# Side-chain replacements in a minibinder against a DUF3303 protein

The target was a DUF3303 domain-containing protein from an unclassified member of the Chlamydiota, possibly one domain of a longer chain.

Target sequence: MKTLLFATFLKPGMLNAYKQFTAEITGPRKAEYKELLKRYGLKTVKVWHENLAGKDYVMIVHDAEDDALERLKNWISSTHPFDLWFGDHLNKCYEKFPEPSHLLFKFDLGN

The binder was a 65-residue minibinder that met the target mainly through two helices.

Starting sequence: SLKNLTPEQRKALEAMQRKMEYIEKLLDEDPSLIEPGETKEEVLARHYEFYSSIFYQFFLKDEEQ

The target's site comprised helical residues, including L72, K73, W75, I76, L84, D88, N91 and K92, and loop residues, including S78, T79 and the stretch from K96 to P100. All structures and all effects of sequence changes were computed rather than measured. Every replacement was made in the binder, and each variant was compared with the running best, initially the starting design.

## S53Q

With S53Q, predicted binding to the target rose. Serine in the binder's second helix had only rested against target F97. Glutamine kept that contact and added a hydrogen bond to the F97 backbone, probably because its longer side chain could reach the loop. This variant became the running best.

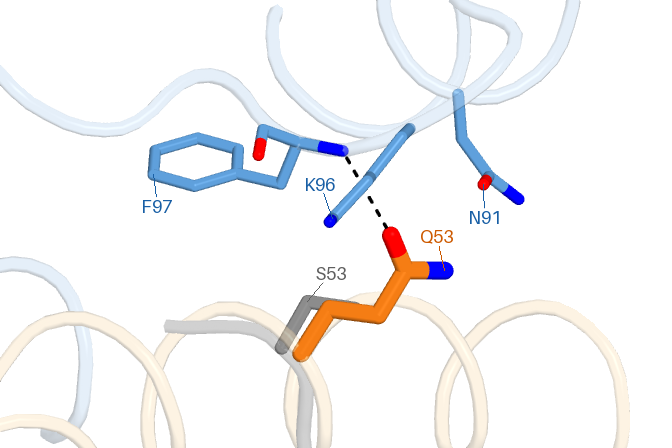
S53Q near target N91, K96 and F97, with the old side chain in gray, the new one in orange and target residues in blue. Throughout, dashed lines are the polar contacts of just the one model drawn; the text follows the consensus of the predictions, so the two can differ.

## K19N

Relative to the running best, K19N seemed to strongly disfavor complex formation. Lysine in the first helix had hydrogen-bonded to the backbone of target W75 and S78 and lain against S77, S78 and L84. Asparagine bonded to the I76 and S78 backbone instead but packed only against S77, suggesting that lysine's length mattered. K19 stayed.

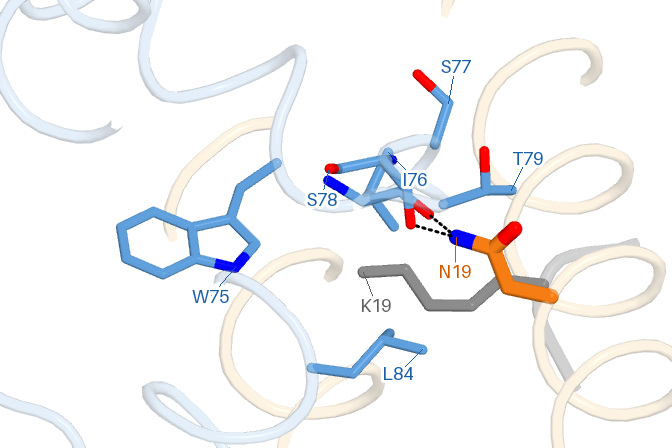
K19N beside target W75, I76, S77, S78 and L84.

## Y51F + Q53G + F58M

The Y51F + Q53G + F58M change seemed to hurt considerably. Glycine gave up the hydrogen bond to target F97, and methionine kept L72 and K73 but lost F97. Position 51 only grazed the target with either ring. A weaker hold on F97 was a plausible cause, though no single replacement could be blamed, and none was kept.

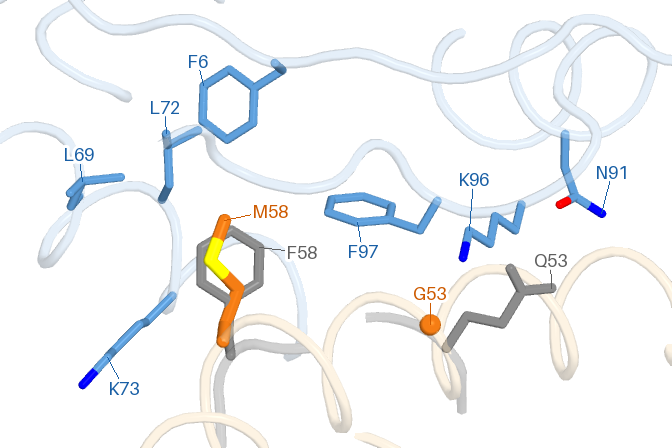
F58M and Q53G near target L72, K73 and F97.

## F58V

Modelled binding dropped with F58V. Phenylalanine had spanned target L72, K73 and F97, whereas valine reached only K73. A short, branched side chain probably left this space underfilled, and the replacement was discarded.

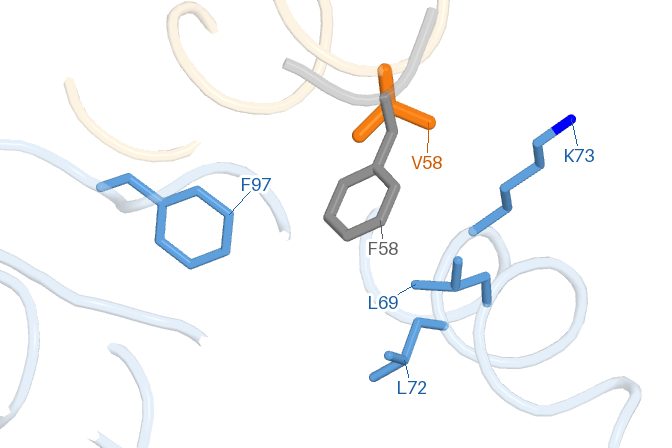
F58V among target L69, L72, K73 and F97.

## F50Y

Compared with the running best, F50Y appeared to favor complex formation. The ring kept target N91 and F97 and exchanged W75 and G87 for L90. Nearby, binder R46 gained hydrogen bonds to N91 and the D88 backbone. The new hydroxyl had no evident hydrogen-bond partner on the target, so the benefit may have come from this repacking. The variant became the running best.

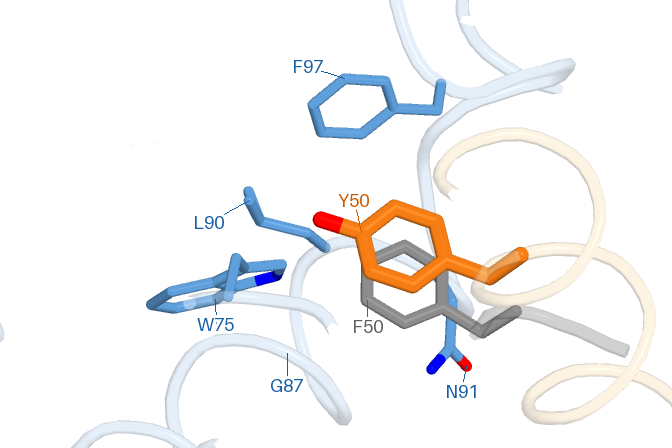
F50Y amid target W75, G87, L90, N91 and F97.

## Y50H

The Y50H change seemed to do substantial harm. Histidine hydrogen-bonded to target W75 and touched G87, N91 and F97, but it lost L90, and binder R46 lost its newly gained hydrogen bonds. A smaller, more polar ring apparently suited this partly hydrophobic patch poorly. Y50 stayed.

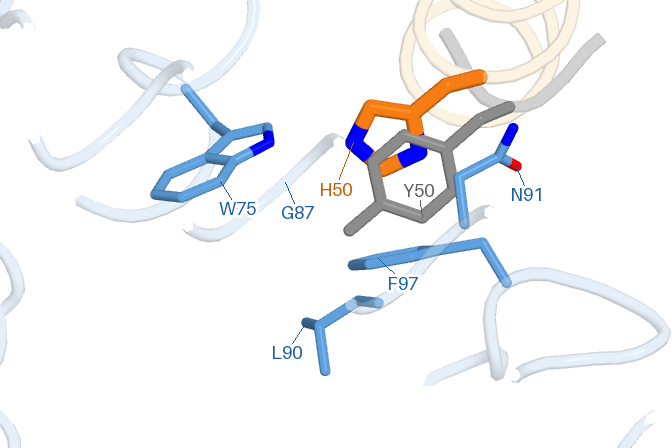
Y50H with target W75, G87, L90, N91 and F97.

## F58Y

Predicted binding held about steady with F58Y. Tyrosine stayed against target K73 and F97 while losing L72. The position seemed to tolerate a hydroxyl without profiting from it, and the running best kept F58.

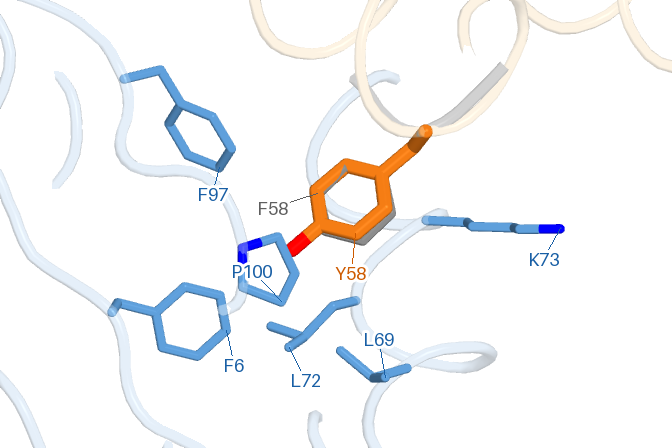
F58Y near target L72, K73 and F97.

## Y50W + I54M + Q57Y

Against the running best, Y50W + I54M + Q57Y seemed to favor complex formation. Tryptophan retained target L90, N91 and F97 and extended to Y94, K96 and P98. Methionine met W75, I76 and F97, as isoleucine had. Tyrosine at 57 added E99 and P100 to glutamine's contact with F97.

Broad rings can cover both aromatic and proline surfaces, so fuller coverage of the target loop was a reasonable explanation, although this variant could not apportion the credit. All three replacements entered the running best.

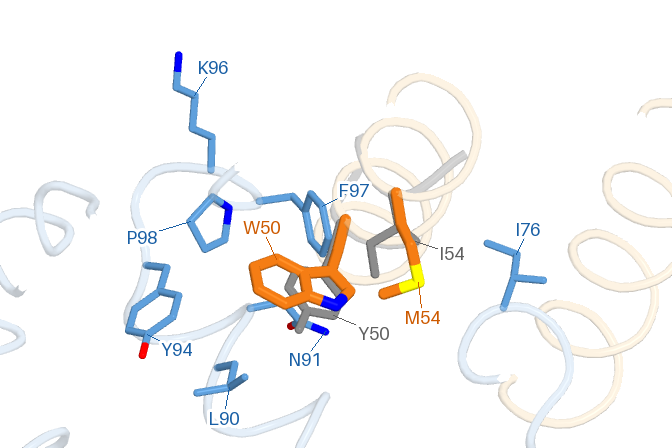
Y50W and I54M beside target I76, L90, N91, Y94, K96, F97 and P98.

## R46L

The R46L change seemed to hurt badly. Arginine had formed a salt bridge with target D88, hydrogen-bonded to N91 and the D88 backbone, and lain along N91 and K92. Leucine, with no charge or side-chain hydrogen-bond donor, merely brushed K11 and N91. Loss of the polar network was the likely cost, and R46 stayed.

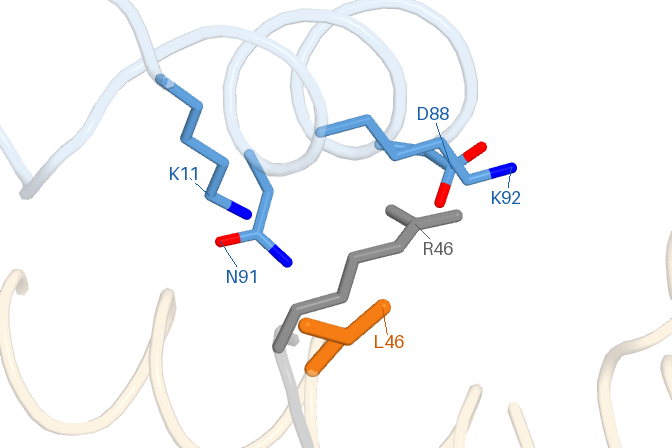
R46L near target K11, D88, N91 and K92.

## R46K

With R46K, computed binding fell sharply. Lysine preserved the positive charge but not the salt bridge to target D88, leaving only a backbone hydrogen bond to N91. Charge alone therefore seemed insufficient: arginine's longer reach and flat guanidinium group probably let it engage D88 and N91 together. Lysine was not adopted.

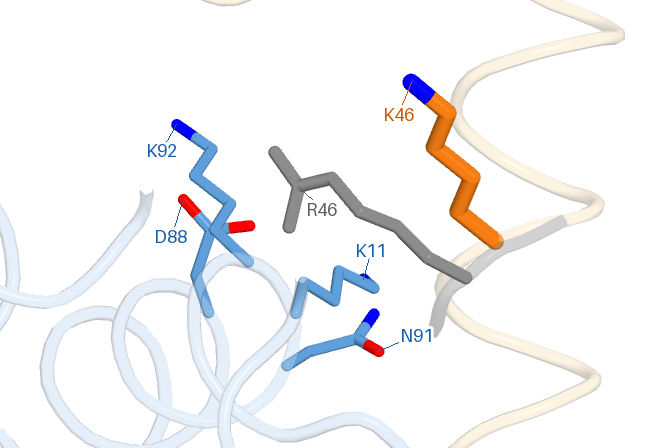
R46K with target K11, D88, N91 and K92.

## M16F + Y22H + M54V

Relative to the running best, M16F + Y22H + M54V appeared to disfavor complex formation. Phenylalanine at 16 still met target I76, and valine at 54 still met W75, I76 and F97. Histidine at 22 kept T79 but lost L84, while binder R46 lost hydrogen bonds to N91 and the D88 backbone. Either loss, or the smaller residue at 54, might have contributed. The set was discarded.

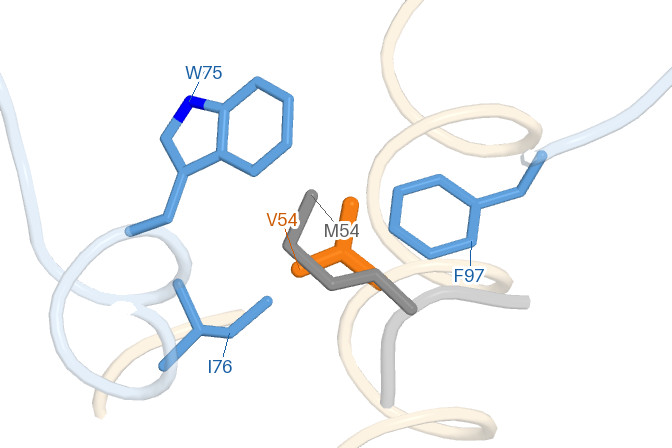
M54V facing target W75, I76 and F97.

## A15N + R46L + Q53F

The A15N + R46L + Q53F change seemed markedly harmful. Asparagine touched target S77 as alanine had. Leucine again gave up the bonds to D88 and N91, and phenylalanine kept its contact with F97 but lost the backbone hydrogen bond and K96. R46L alone had already caused a large predicted drop, so little could be concluded about the other two. None was kept.

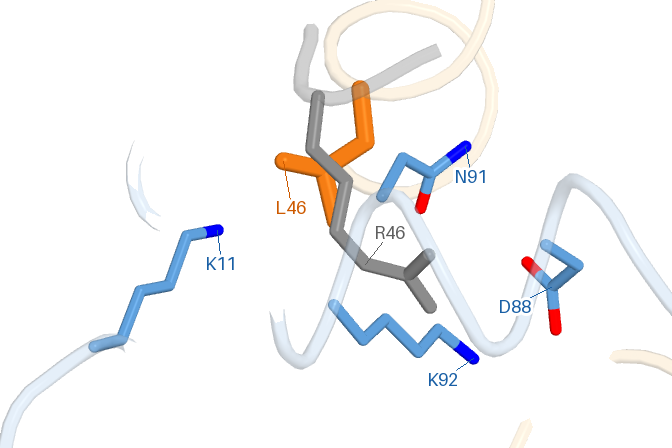
R46L beside target K11, D88, N91 and K92.

## I23E

Modelled binding declined with I23E. Both side chains rested on target L84, so the direct contact did not explain the result. Placing a carboxylate against a hydrophobic residue may have carried a desolvation cost. I23 stayed.

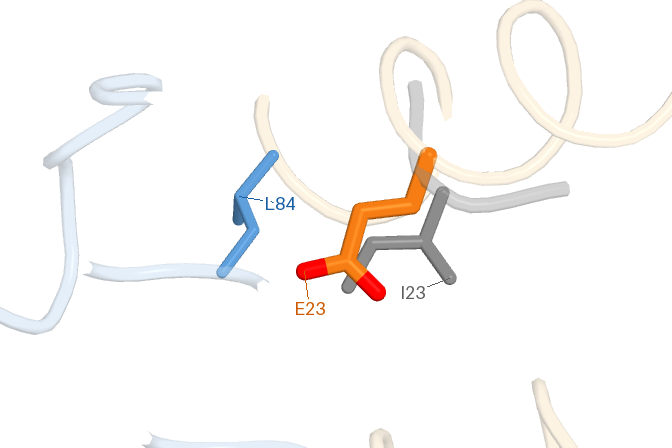
I23E next to target L84.

## W50H

Compared with the running best, W50H seemed to work strongly against complex formation. Histidine again hydrogen-bonded to target W75 and touched G87, but lost L90, Y94, K96 and P98. Binder R46 also lost hydrogen bonds, as it had with Y50H. In both backgrounds, the bond to W75 apparently could not make up for the larger ring. W50 was retained.

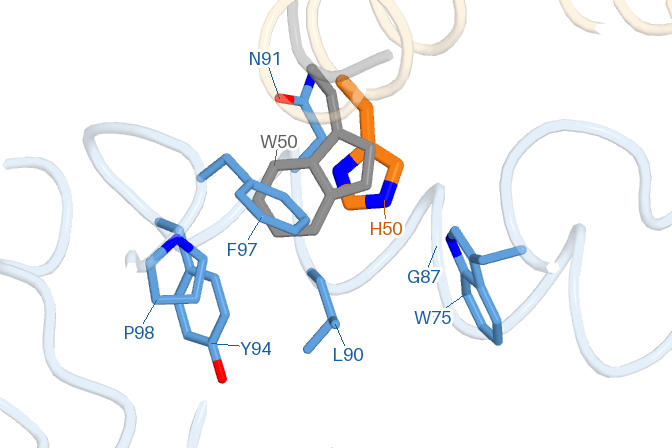
W50H among target W75, G87, L90, N91, Y94, F97 and P98.

## M54I

The M54I change seemed to hurt. Restoring isoleucine preserved the contacts with target W75, I76 and F97, although binder R46 lost hydrogen bonds to N91 and the D88 backbone. Flexible, unbranched methionine may have let the helix sit more favorably. This reversal isolated position 54 and supported a contribution from methionine alongside W50 and Y57, so M54 stayed.

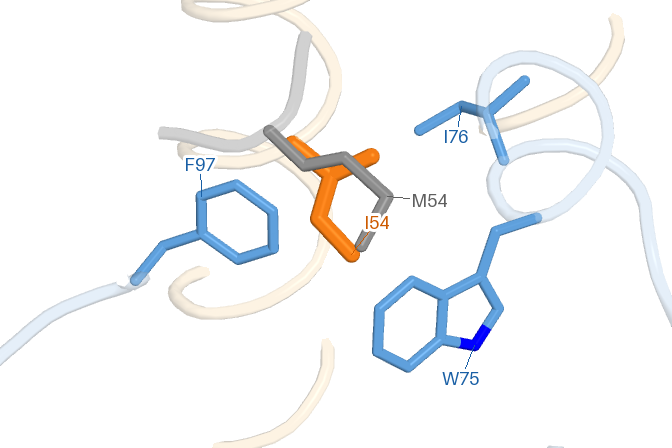
M54I against target W75, I76 and F97.

## E35N + M54V + Y57V

With E35N + M54V + Y57V, predicted binding dropped. Asparagine in the binder's loop lost glutamate's salt bridge to target K92. Valine at 54 lost W75, while valine at 57 still reached F97, E99 and P100. The result fitted a preference for methionine at 54, but the lost charge pair or the lost ring could also have mattered. The running best was unchanged.

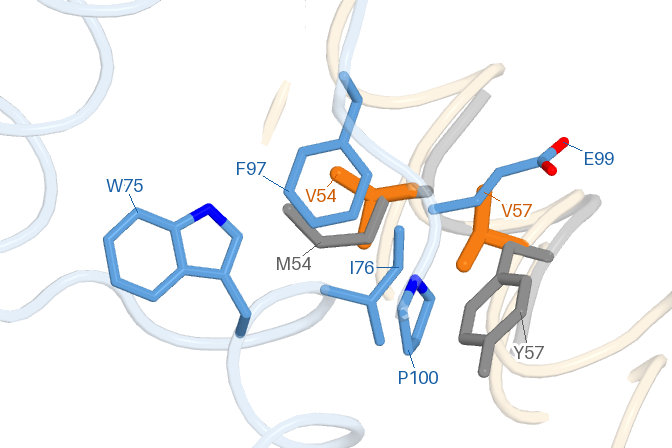
Y57V and M54V near target W75, I76, F97, E99 and P100.

## R46E + Q53E + Y57H

Relative to the running best, R46E + Q53E + Y57H seemed to heavily disfavor complex formation. Glutamate at 46 put a negative charge near target D88 and made only a backbone hydrogen bond to N91. Glutamate at 53 still bonded to the F97 backbone but lost K96, and histidine lost P100. Given the single replacements at 46, removing arginine was probably enough to explain the drop, though it was not isolated here. The set was discarded.

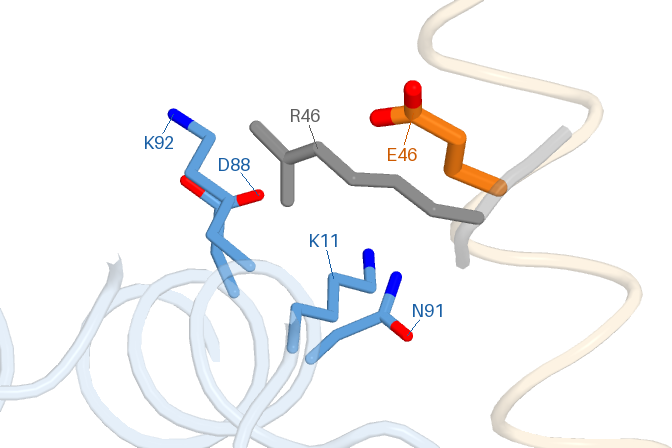
R46E near target K11, D88, N91 and K92.

## F58L

The F58L change seemed to make little difference. In this background phenylalanine contacted target L72 and K73, and leucine did the same. Together with F58Y and F58V, this suggested that the position needed more reach than valine offered, but not necessarily a ring. F58 stayed.

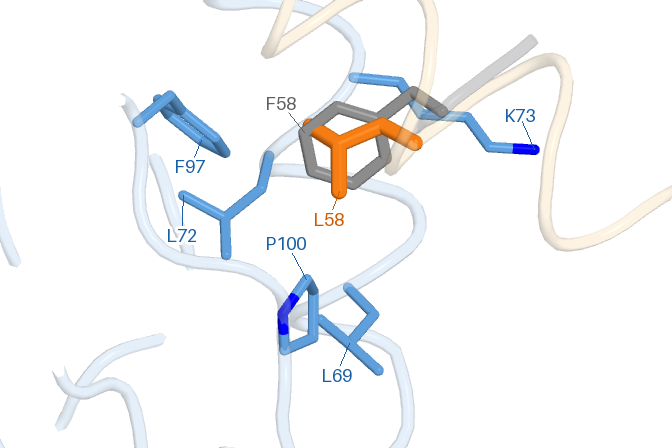
F58L beside target L69, L72, K73 and F97.

## The final design

The overall best was the variant that introduced Y50W + I54M + Q57Y. It differed from the start by F50W + S53Q + I54M + Q57Y, all in the second helix. Its predicted binding was far better than the starting design's, and its interface was modelled with confidence.

Final sequence: SLKNLTPEQRKALEAMQRKMEYIEKLLDEDPSLIEPGETKEEVLARHYEWYSQMFYYFFLKDEEQ

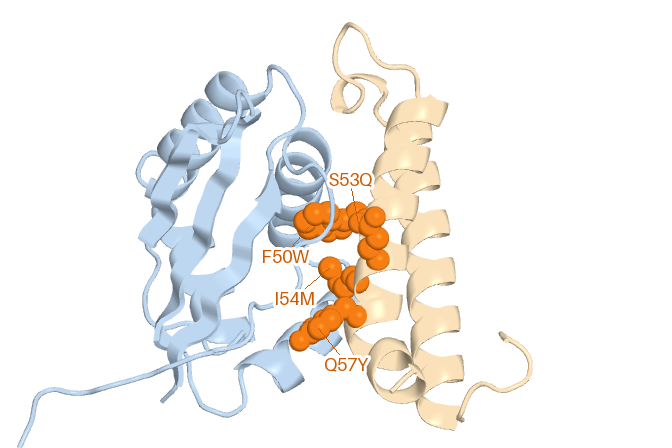
The final complex, with the target in pale blue, the binder in pale orange and side chains that differ from the start as orange spheres.

## What this target wants from a binder

The predictions favored a second helix that combined a polar anchor with broad packing around target F97. The anchor was arginine at binder position 46, engaging target D88 and N91. Position 50 favored a large aromatic, with tryptophan covering target L90 and much of the neighboring loop. Glutamine at 53 reached the target's F97 backbone, and methionine at 54 fitted against W75, I76 and F97. Tyrosine at 57 lay along target F97, E99 and P100, although its own contribution was never isolated. Position 58 accepted phenylalanine, tyrosine or leucine beside target K73.

On the first helix, the predictions favored keeping lysine at 19 for the backbone of target W75 and S78, and a hydrophobic residue at 23 against target L84.

They argued most strongly against replacing binder R46, even with lysine, and against histidine at 50 or asparagine at 19. Isoleucine at 54, valine at 58 and glutamate at 23 carried smaller but clear predicted costs.